# Fitting a nanobody to a response regulator

How can a binder cover exposed leucine, methionine and valine side chains while also satisfying the backbone and charged groups around them? That is the problem at this site on a response regulator from an Anaerolineae bacterium, where helices lie beside a proline-containing loop. Every structure and binding effect described here is inferred by computation, not observed.

Target sequence: MSIKLLIIDDDPSITDMLGLVLPTKGFEVFSTNAGEDGLQATQTIDPDVVVLDLMMPGLDGWNLCKKIRSFSEVPILVLSAVIEARSMTRAMEQGANDYLTKPVPLDTLVTRIQHLARQ

Starting nanobody: QVQLVESGGGLVQAGGSLRLSCAASESISSFYAMGWFRQAPGPEREFVATIIISSGNTYYRNSVKGRFTISRDNAKNTVYLQMNNMKPEDTAVYYCAAVSDSSPDIYSRRLYWGQGTQVTVSS

This is the structural model for those sequences.
């Protein structure tokens, strides 16, 4: 069975790259480029794991985590360039389950998603 | 610089077939994967199919499984998308894409795009 993965990142270059590569690692990949669309997609797709970025215009990733937690316990992996400990701690408090900073090795990303999907 | 050139787009009736080609300006054996995305008017660009160049393993969007086939010809540096039993919802601009950098860091990999080719399926 393939893991359903929802990627939420306002940068199309990131979602396009992951969308080309992650299917080769056994994932069924869906993506959106806005936090609001990502929130709606979390409900309609019912993914096994959500991967999201923090810095997005409109609904940012911290608030997106909080909103997802109002209706779902889906595992959330934050994948972000933000390295400040306070910002990372806030993401975990808002409901994220894991946090990876960019840049990240592909195999590390795959392993962390697979780990989250088993829980 | 790597260039990808799509061809084979056009108008087809529902139930018909088209074959898209994507010719690379250099050996495709240097790429990790090549694939196809499509963009209909209004919606975001969506993944269609990908092939790992070294192994030939293929992966598809669920809505095209059993109808579309991605393949490669290393000697011609070309990737193909055979589209059978086409439906009006397959209407889109189809883009070829390739990933050439095998760096462990996903951000160090390069993503190349073709110019796109229009596919229109009439009902």
């Amino acid at each position: 069975m393939s893991i359903k993965l929802l990627i939420i990142d306002d940068d199309p270059s990131i979602t396009d790259m992951l969308g080309l590569v992650l299917p080769t690692k056994g994932f069924e990949v869906f993506s959106t480029n806005a936090g609001e669309d990502g929130l709606q997609a979390t409900q309609t797709i019912d993914p096994d794991v959500v991967v999201l970025d923090l810095m997005m215009p409109g609904l940012d990733g911290w608030n997106l985590c909080k909103k997802i937690r109002s209706f779902s316990e889906v595992p959330i992996l934050v994948l972000s360039a933000v390295i400040e400990a306070r910002s990372m701690t806030r993401a975990m408090e808002q409901g994220a389950n894991d946090y990876l900073t960019k840049p990240v090795p592909l195999d590390t990303l795959v392993t962390r998603i697979q780990h989250l999907a088993r829980q | 610089q790597v260039q990808l050139v799509e061809s084979g787009g056009g108008l087809v009736q529902a139930g018909g077939s088209l074959r898209l080609s994507c010719a690379a300006s250099e050996s495709i054996s240097s790429f990790y994967a090549m694939g196809w995305f499509r963009q209909a008017p209004g919606p975001e660009r969506e993944f269609v199919a990908t092939i790992i160049i070294s192994s030939g393993n293929t992966y598809y969007r669920n809505s095209v499984k059993g109808r579309f086939t991605i393949s490669r010809d290393n000697a011609k540096n070309t990737v193909y998308l055979q589209m059978n039993n086409m439906k009006p919802e397959d209407t889109a601009v189809y883009y070829c894409a390739a990933v050439s950098d095998s760096s462990p860091d996903i951000y160090s990999r390069r993503l190349y795009w073709g110019q796109g080719t229009q596919v229109t399926v009439s009902s």

Numbering runs sequentially along each chain, without an antibody scheme. Each step mutates the parent sequence, meaning the best binder so far. Residues belong to the binder unless identified as the target's.

## Step 1

Q: What does M34R do in CDR1?

A: It underperforms in silico. M34 only grazes target L20, and arginine makes no steady contact. Hydrogen bonds to target T24 and E28 disappear elsewhere, suggesting an indirect disturbance. The parent sequence stays.

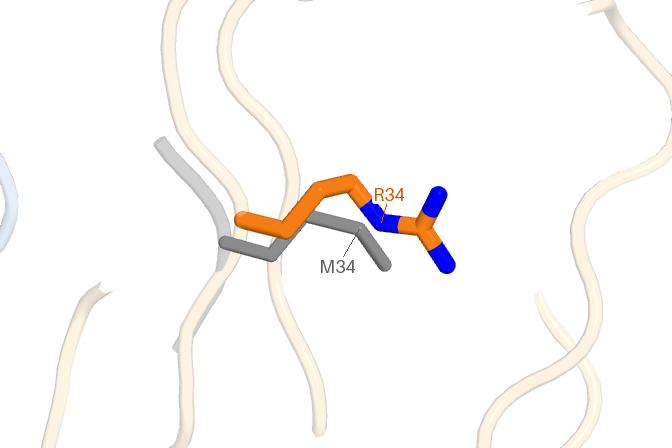
M34R, with no target residue near enough to draw; close-ups show old side chains gray, new ones orange and target residues blue. Here and below, any dashes link polar atoms that lie close in one sampled model; the description keeps to bonds found in a majority of the models.

## Step 2

Q: How do Y32E in CDR1 and D105P in CDR3 fare?

A: They underperform badly in silico and are dropped. In the parent sequence, Y32 hydrogen-bonds to target T24, and D105 to the backbone of target V104. The variant cannot be placed reliably. Proline may distort CDR3, but neither mutation is isolated.

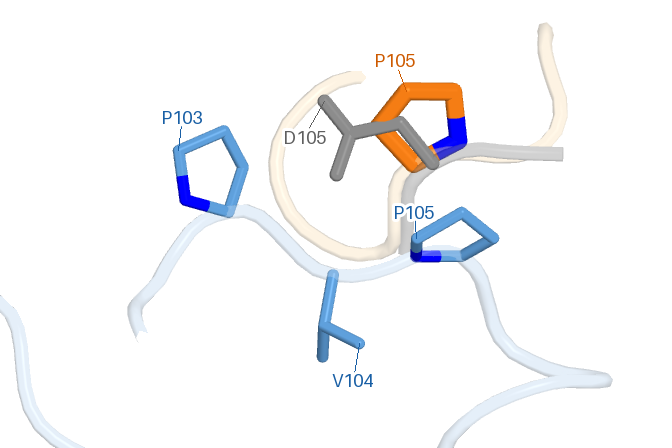
D105P beside target P103, V104 and P105.

## Step 3

Q: What follows from D105L, Y107H and R109D in CDR3?

A: The trio outperforms the parent sequence in silico and replaces it. L105 gives up aspartate's hydrogen bond but extends its packing from target P103 to V104 and P105, a nonpolar stretch that plausibly suits leucine. H107 keeps tyrosine's partners, while D109 largely withdraws from target M17. The credit cannot be divided.

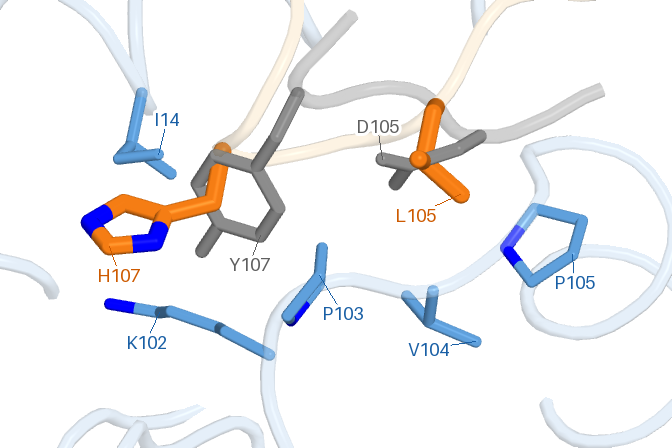
Y107H and D105L with target I14 and K102 through P105.

## Step 4

Q: What about L105K, I106L and L111Y in CDR3?

A: In silico, this variant underperforms by a wide margin and is discarded. The original residues cover the target's loop and its M17 and L18. Added charge or altered shape could spoil that fit, but no dependable pose emerges to show how.

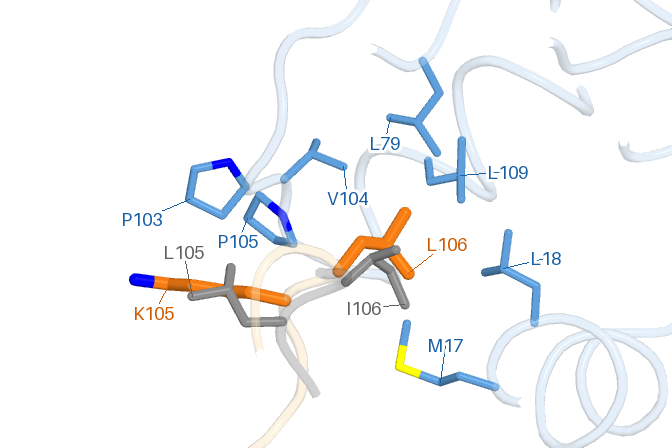
I106L and L105K near target M17, L18 and P103 through P105.

## Step 5

Q: How does Y32E fare alongside Y59S in CDR2?

A: The pair outperforms in silico and is carried forward. S59 still packs against target P23 and T24, and its short hydroxyl side chain may suit the new hydrogen bond to that proline's backbone. E32 loses tyrosine's bond to target K25 and most of its packing, while N62 regains its bond to target E28. Either mutation could contribute, and E32 evidently can be tolerated.

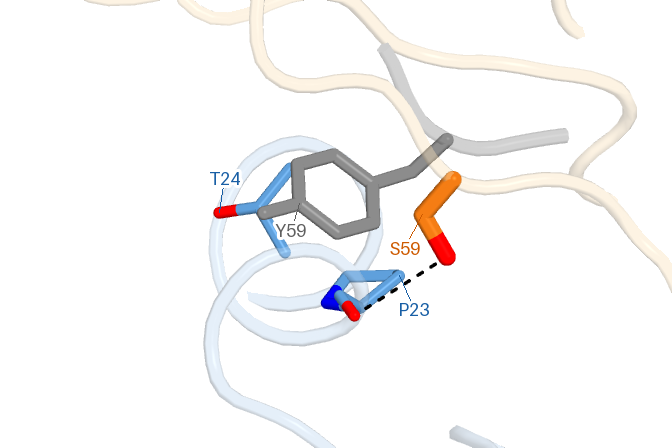
Y59S beside target P23 and T24.

## Step 6

Q: What happens with L105D and H107Y?

A: These reversions underperform heavily in silico and are not kept. Y107 reaches target K102 and P103, where histidine now only brushes target I14 and M17. However, D105 retains just P103 of leucine's target partners. Lost nonpolar coverage is a likely cost, though both positions change.

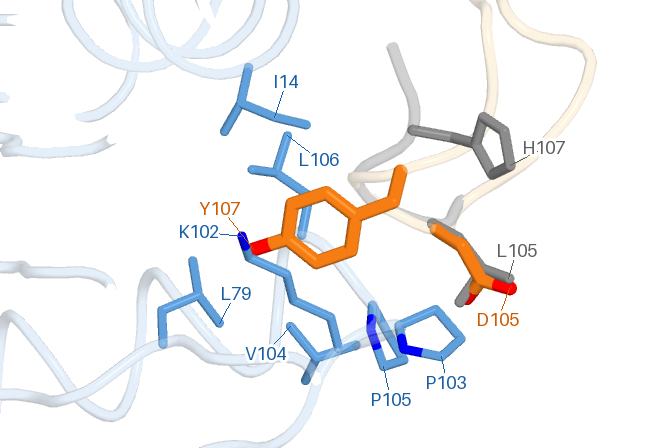
L105D and H107Y near target I14 and K102 through L106.

## Step 7

Q: What does A33V do in CDR1?

A: Valine outperforms alanine in silico and joins the parent sequence. It keeps the contact with target L20 and adds V21, while framework F47 also settles against target L20. This mutation acts alone, and its extra methyl groups probably fill nonpolar space along the helix.

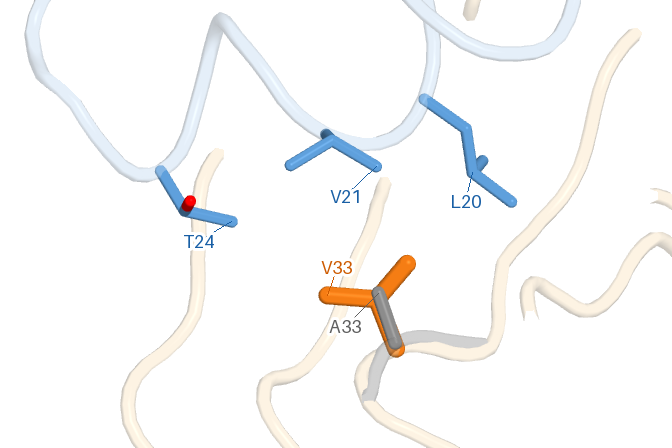
A33V with target L20, V21 and T24.

## Step 8

Q: How do V33T, I106V and H107K compare?

A: Together they underperform sharply in silico, leaving the parent sequence unchanged. T33 keeps valine's partners but brings a hydroxyl to a greasy surface. The shorter V106 loses target L109, and K107 shifts to target P103. F47 and V99 also release target L20, so poorer nonpolar packing may be responsible.

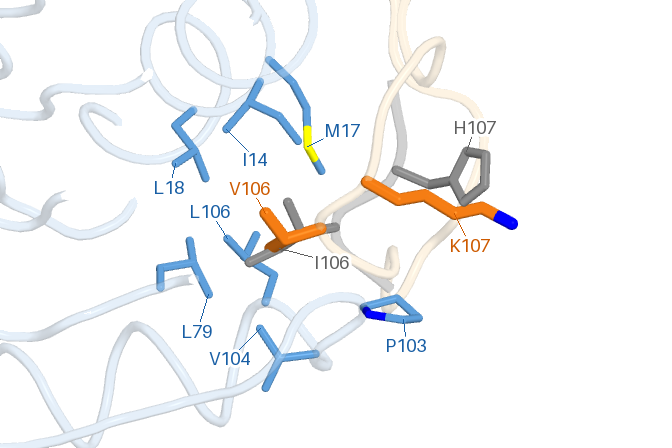
I106V and H107K near target M17, L18, P103 and V104.

## Step 9

Q: What comes of G35I, I52N and R110W, one in each CDR?

A: The set is rejected after underperforming severely in silico. In the parent sequence, G35 lies near target L20, I52 rests on target T24 and R110 on target M17. Crowding or lost packing is conceivable, but the variant's pose is too uncertain to say.

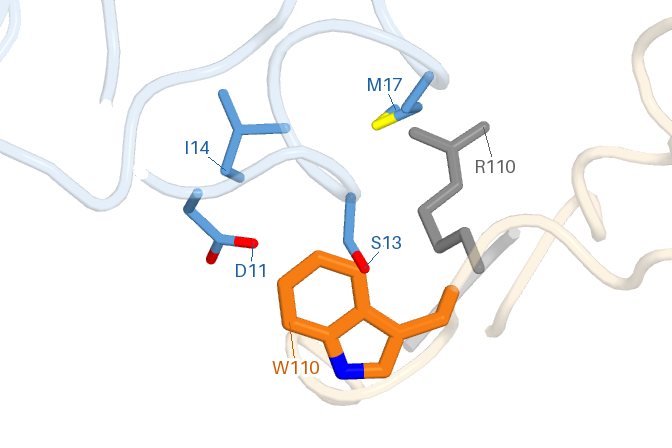
R110W, overlaid on the parent's pose, near target D11, S13, I14 and M17.

## Step 10

Q: And V33A with S108N and L111Y?

A: They greatly underperform in silico and are set aside, with no trustworthy pose. V33A undoes an earlier gain. The other two enlarge CDR3 residues that sit against target S13 and, for L111, target D16 and M17, where room may be limited.

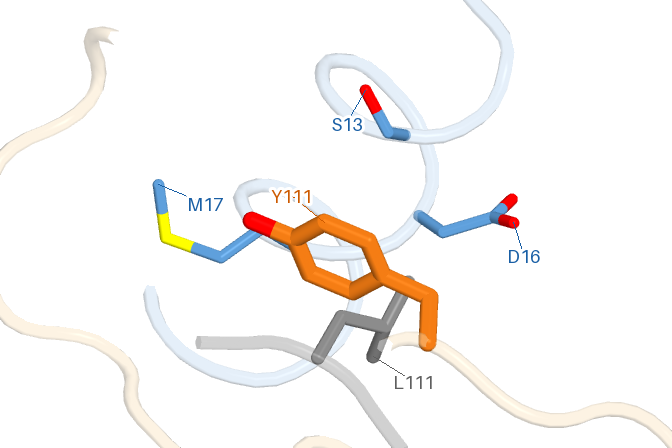
L111Y beside target S13, D16 and M17.

## Step 11

Q: What do A97T, I106W and H107L do in CDR3?

A: They underperform markedly in silico, so the parent sequence stands. T97, like alanine, scarcely reaches target L20. W106 moves from target L18, L106 and L109 onto the target's loop, and L107 takes over the L18 contact and the backbone bond to target V104. Tryptophan may be too large for isoleucine's place. V33 and V99 also lose target V21.

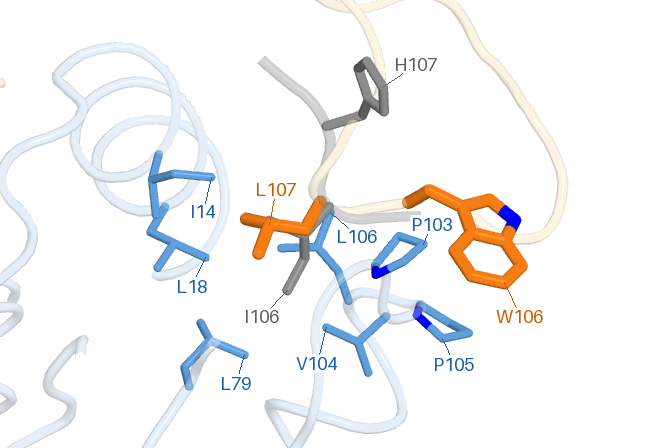
I106W and H107L near target I14, L18, L79 and P103 through L106.

## Step 12

Q: How do V33I and M34P fare in CDR1?

A: This pair underperforms by far in silico and goes no further. Isoleucine adds bulk where valine meets target L20 and V21, and proline restricts the adjacent backbone. With no credible pose, the cause remains open.

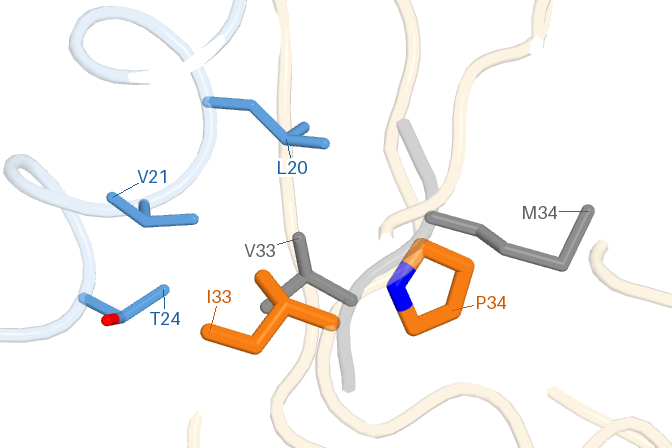
V33I and M34P near target L20, V21 and T24.

## Step 13

Q: What is the effect of E32K with I106V?

A: The variant strongly underperforms in silico and is dropped. K32 remains as peripheral as glutamate, while V106 keeps its backbone bond but again loses target L109. Isoleucine's extra reach may matter, as may the charge reversal. The small contact change does not fully explain so large a decline.

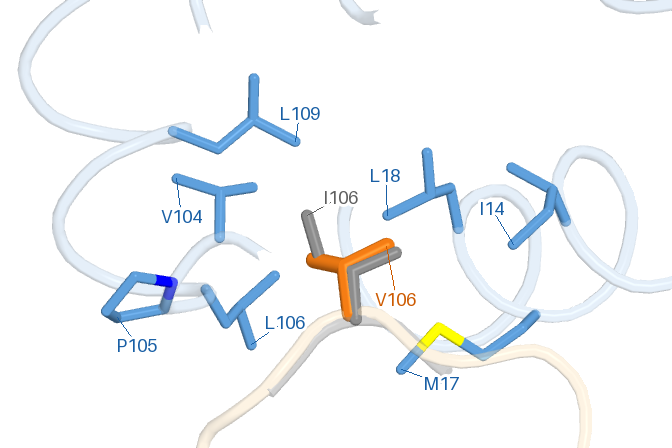
I106V with target M17, L18, V104, L106 and L109.

## Step 14

Q: What about L105V and L111S?

A: The parent sequence stays, since these underperform it substantially in silico. Both shorten leucines, one lying on target V104 and P105, the other on target S13, D16 and M17. Lost coverage is plausible, but no reliable pose supports that reading.

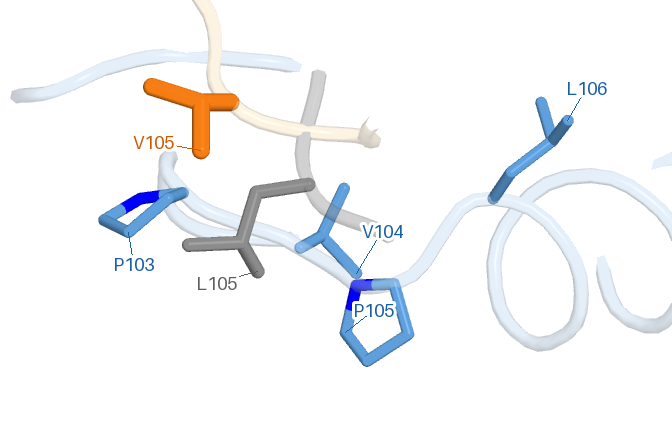
L105V beside target P103 through L106.

## Step 15

Q: What follows from V99Y and S108G in CDR3?

A: They underperform dramatically in silico and are discarded. Y99 keeps target M17 and V21 but loses L20, as do F47 and T50. G108 nearly lets go of target S13. The aromatic ring may push the surfaces apart, though glycine could also loosen the loop.

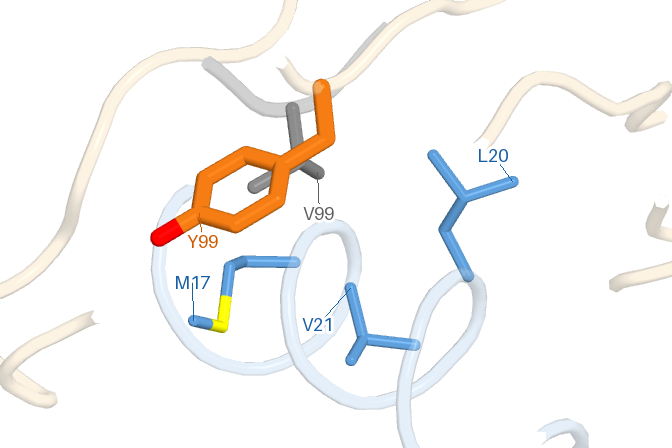
V99Y with target M17, L20 and V21.

## Step 16

Q: How do A97M, A98M and S108Y fare in CDR3?

A: In silico they underperform badly, and none is retained. The alanines lie at the fringe of target L20, and serine rests on target S13. Enlarging them may crowd the fold or interface, but the variant cannot be docked with confidence.

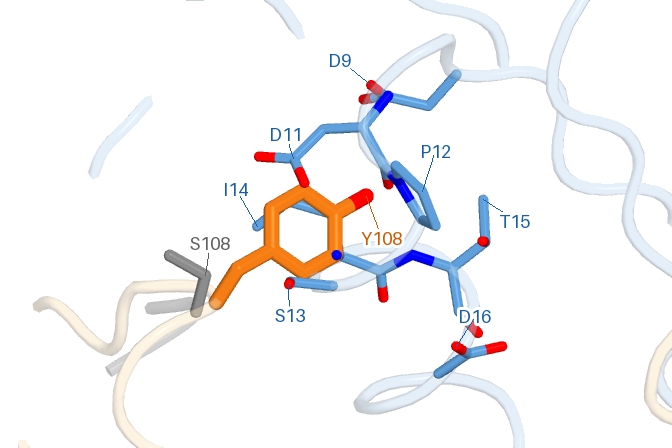
S108Y, overlaid on the parent's pose, near target D9 and D11 through D16.

## Step 17

Q: What does V99P do?

A: Proline underperforms valine by a large margin in silico and is rejected. It keeps target M17 and L20 but loses V21. V33 also loses target V21, and F47 and T50 lose target L20. As with tyrosine here, the surrounding packing suffers, suggesting that valine's shape helps seat the binder.

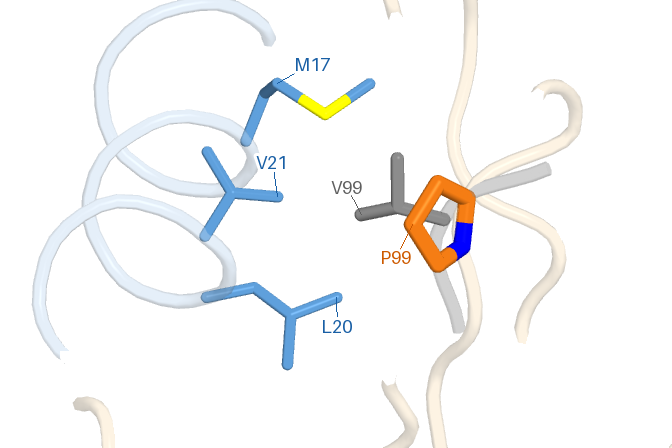
V99P with target M17, L20 and V21.

## What this target wants

The best design comes from step 7 and carries Y32E, A33V, Y59S, D105L, Y107H and R109D. It far outperforms the start in silico, with a confidently predicted interface.

Final sequence: QVQLVESGGGLVQAGGSLRLSCAASESISSFEVMGWFRQAPGPEREFVATIIISSGNTSYRNSVKGRFTISRDNAKNTVYLQMNNMKPEDTAVYYCAAVSDSSPLIHSDRLYWGQGTQVTVSS

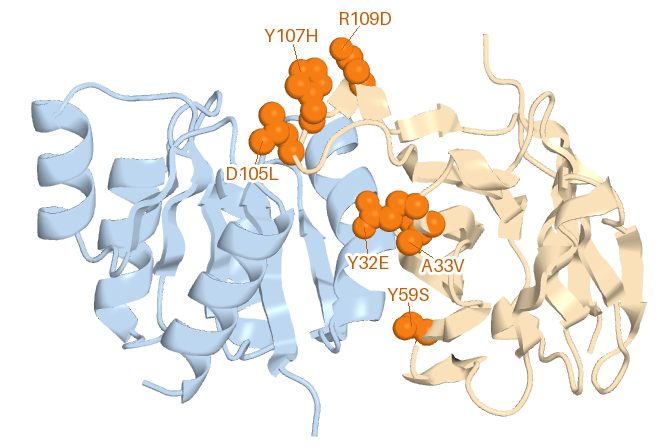
The final complex, with the target pale blue, the binder pale orange and side chains differing from the start as orange spheres.

The predictions favor closely fitted aliphatic side chains. V33 and V99 cover target L20 and V21, and have the clearest support from single mutations. Combined mutations point to L105 on the target's loop, I106 reaching target L18 and L109, and L111 over target M17.

Around this core, the modelled interface uses framework aromatics F37 and F47 against target L20, and backbone bonds from P104 and I106 to target L106 and V104, respectively. The small polar T50 and S59 bond to the backbone of target L20 and P23, N62 bonds to target E28, and R45 forms a salt bridge with target D16. E44 remains close to the like charge of target D37.

The predictions disfavor arginine at binder position 34 and proline at 99. Less certainly, because other mutations accompany them, they argue against charge at 105, reshaping 106 or 111, and bulky residues at 99 or 108.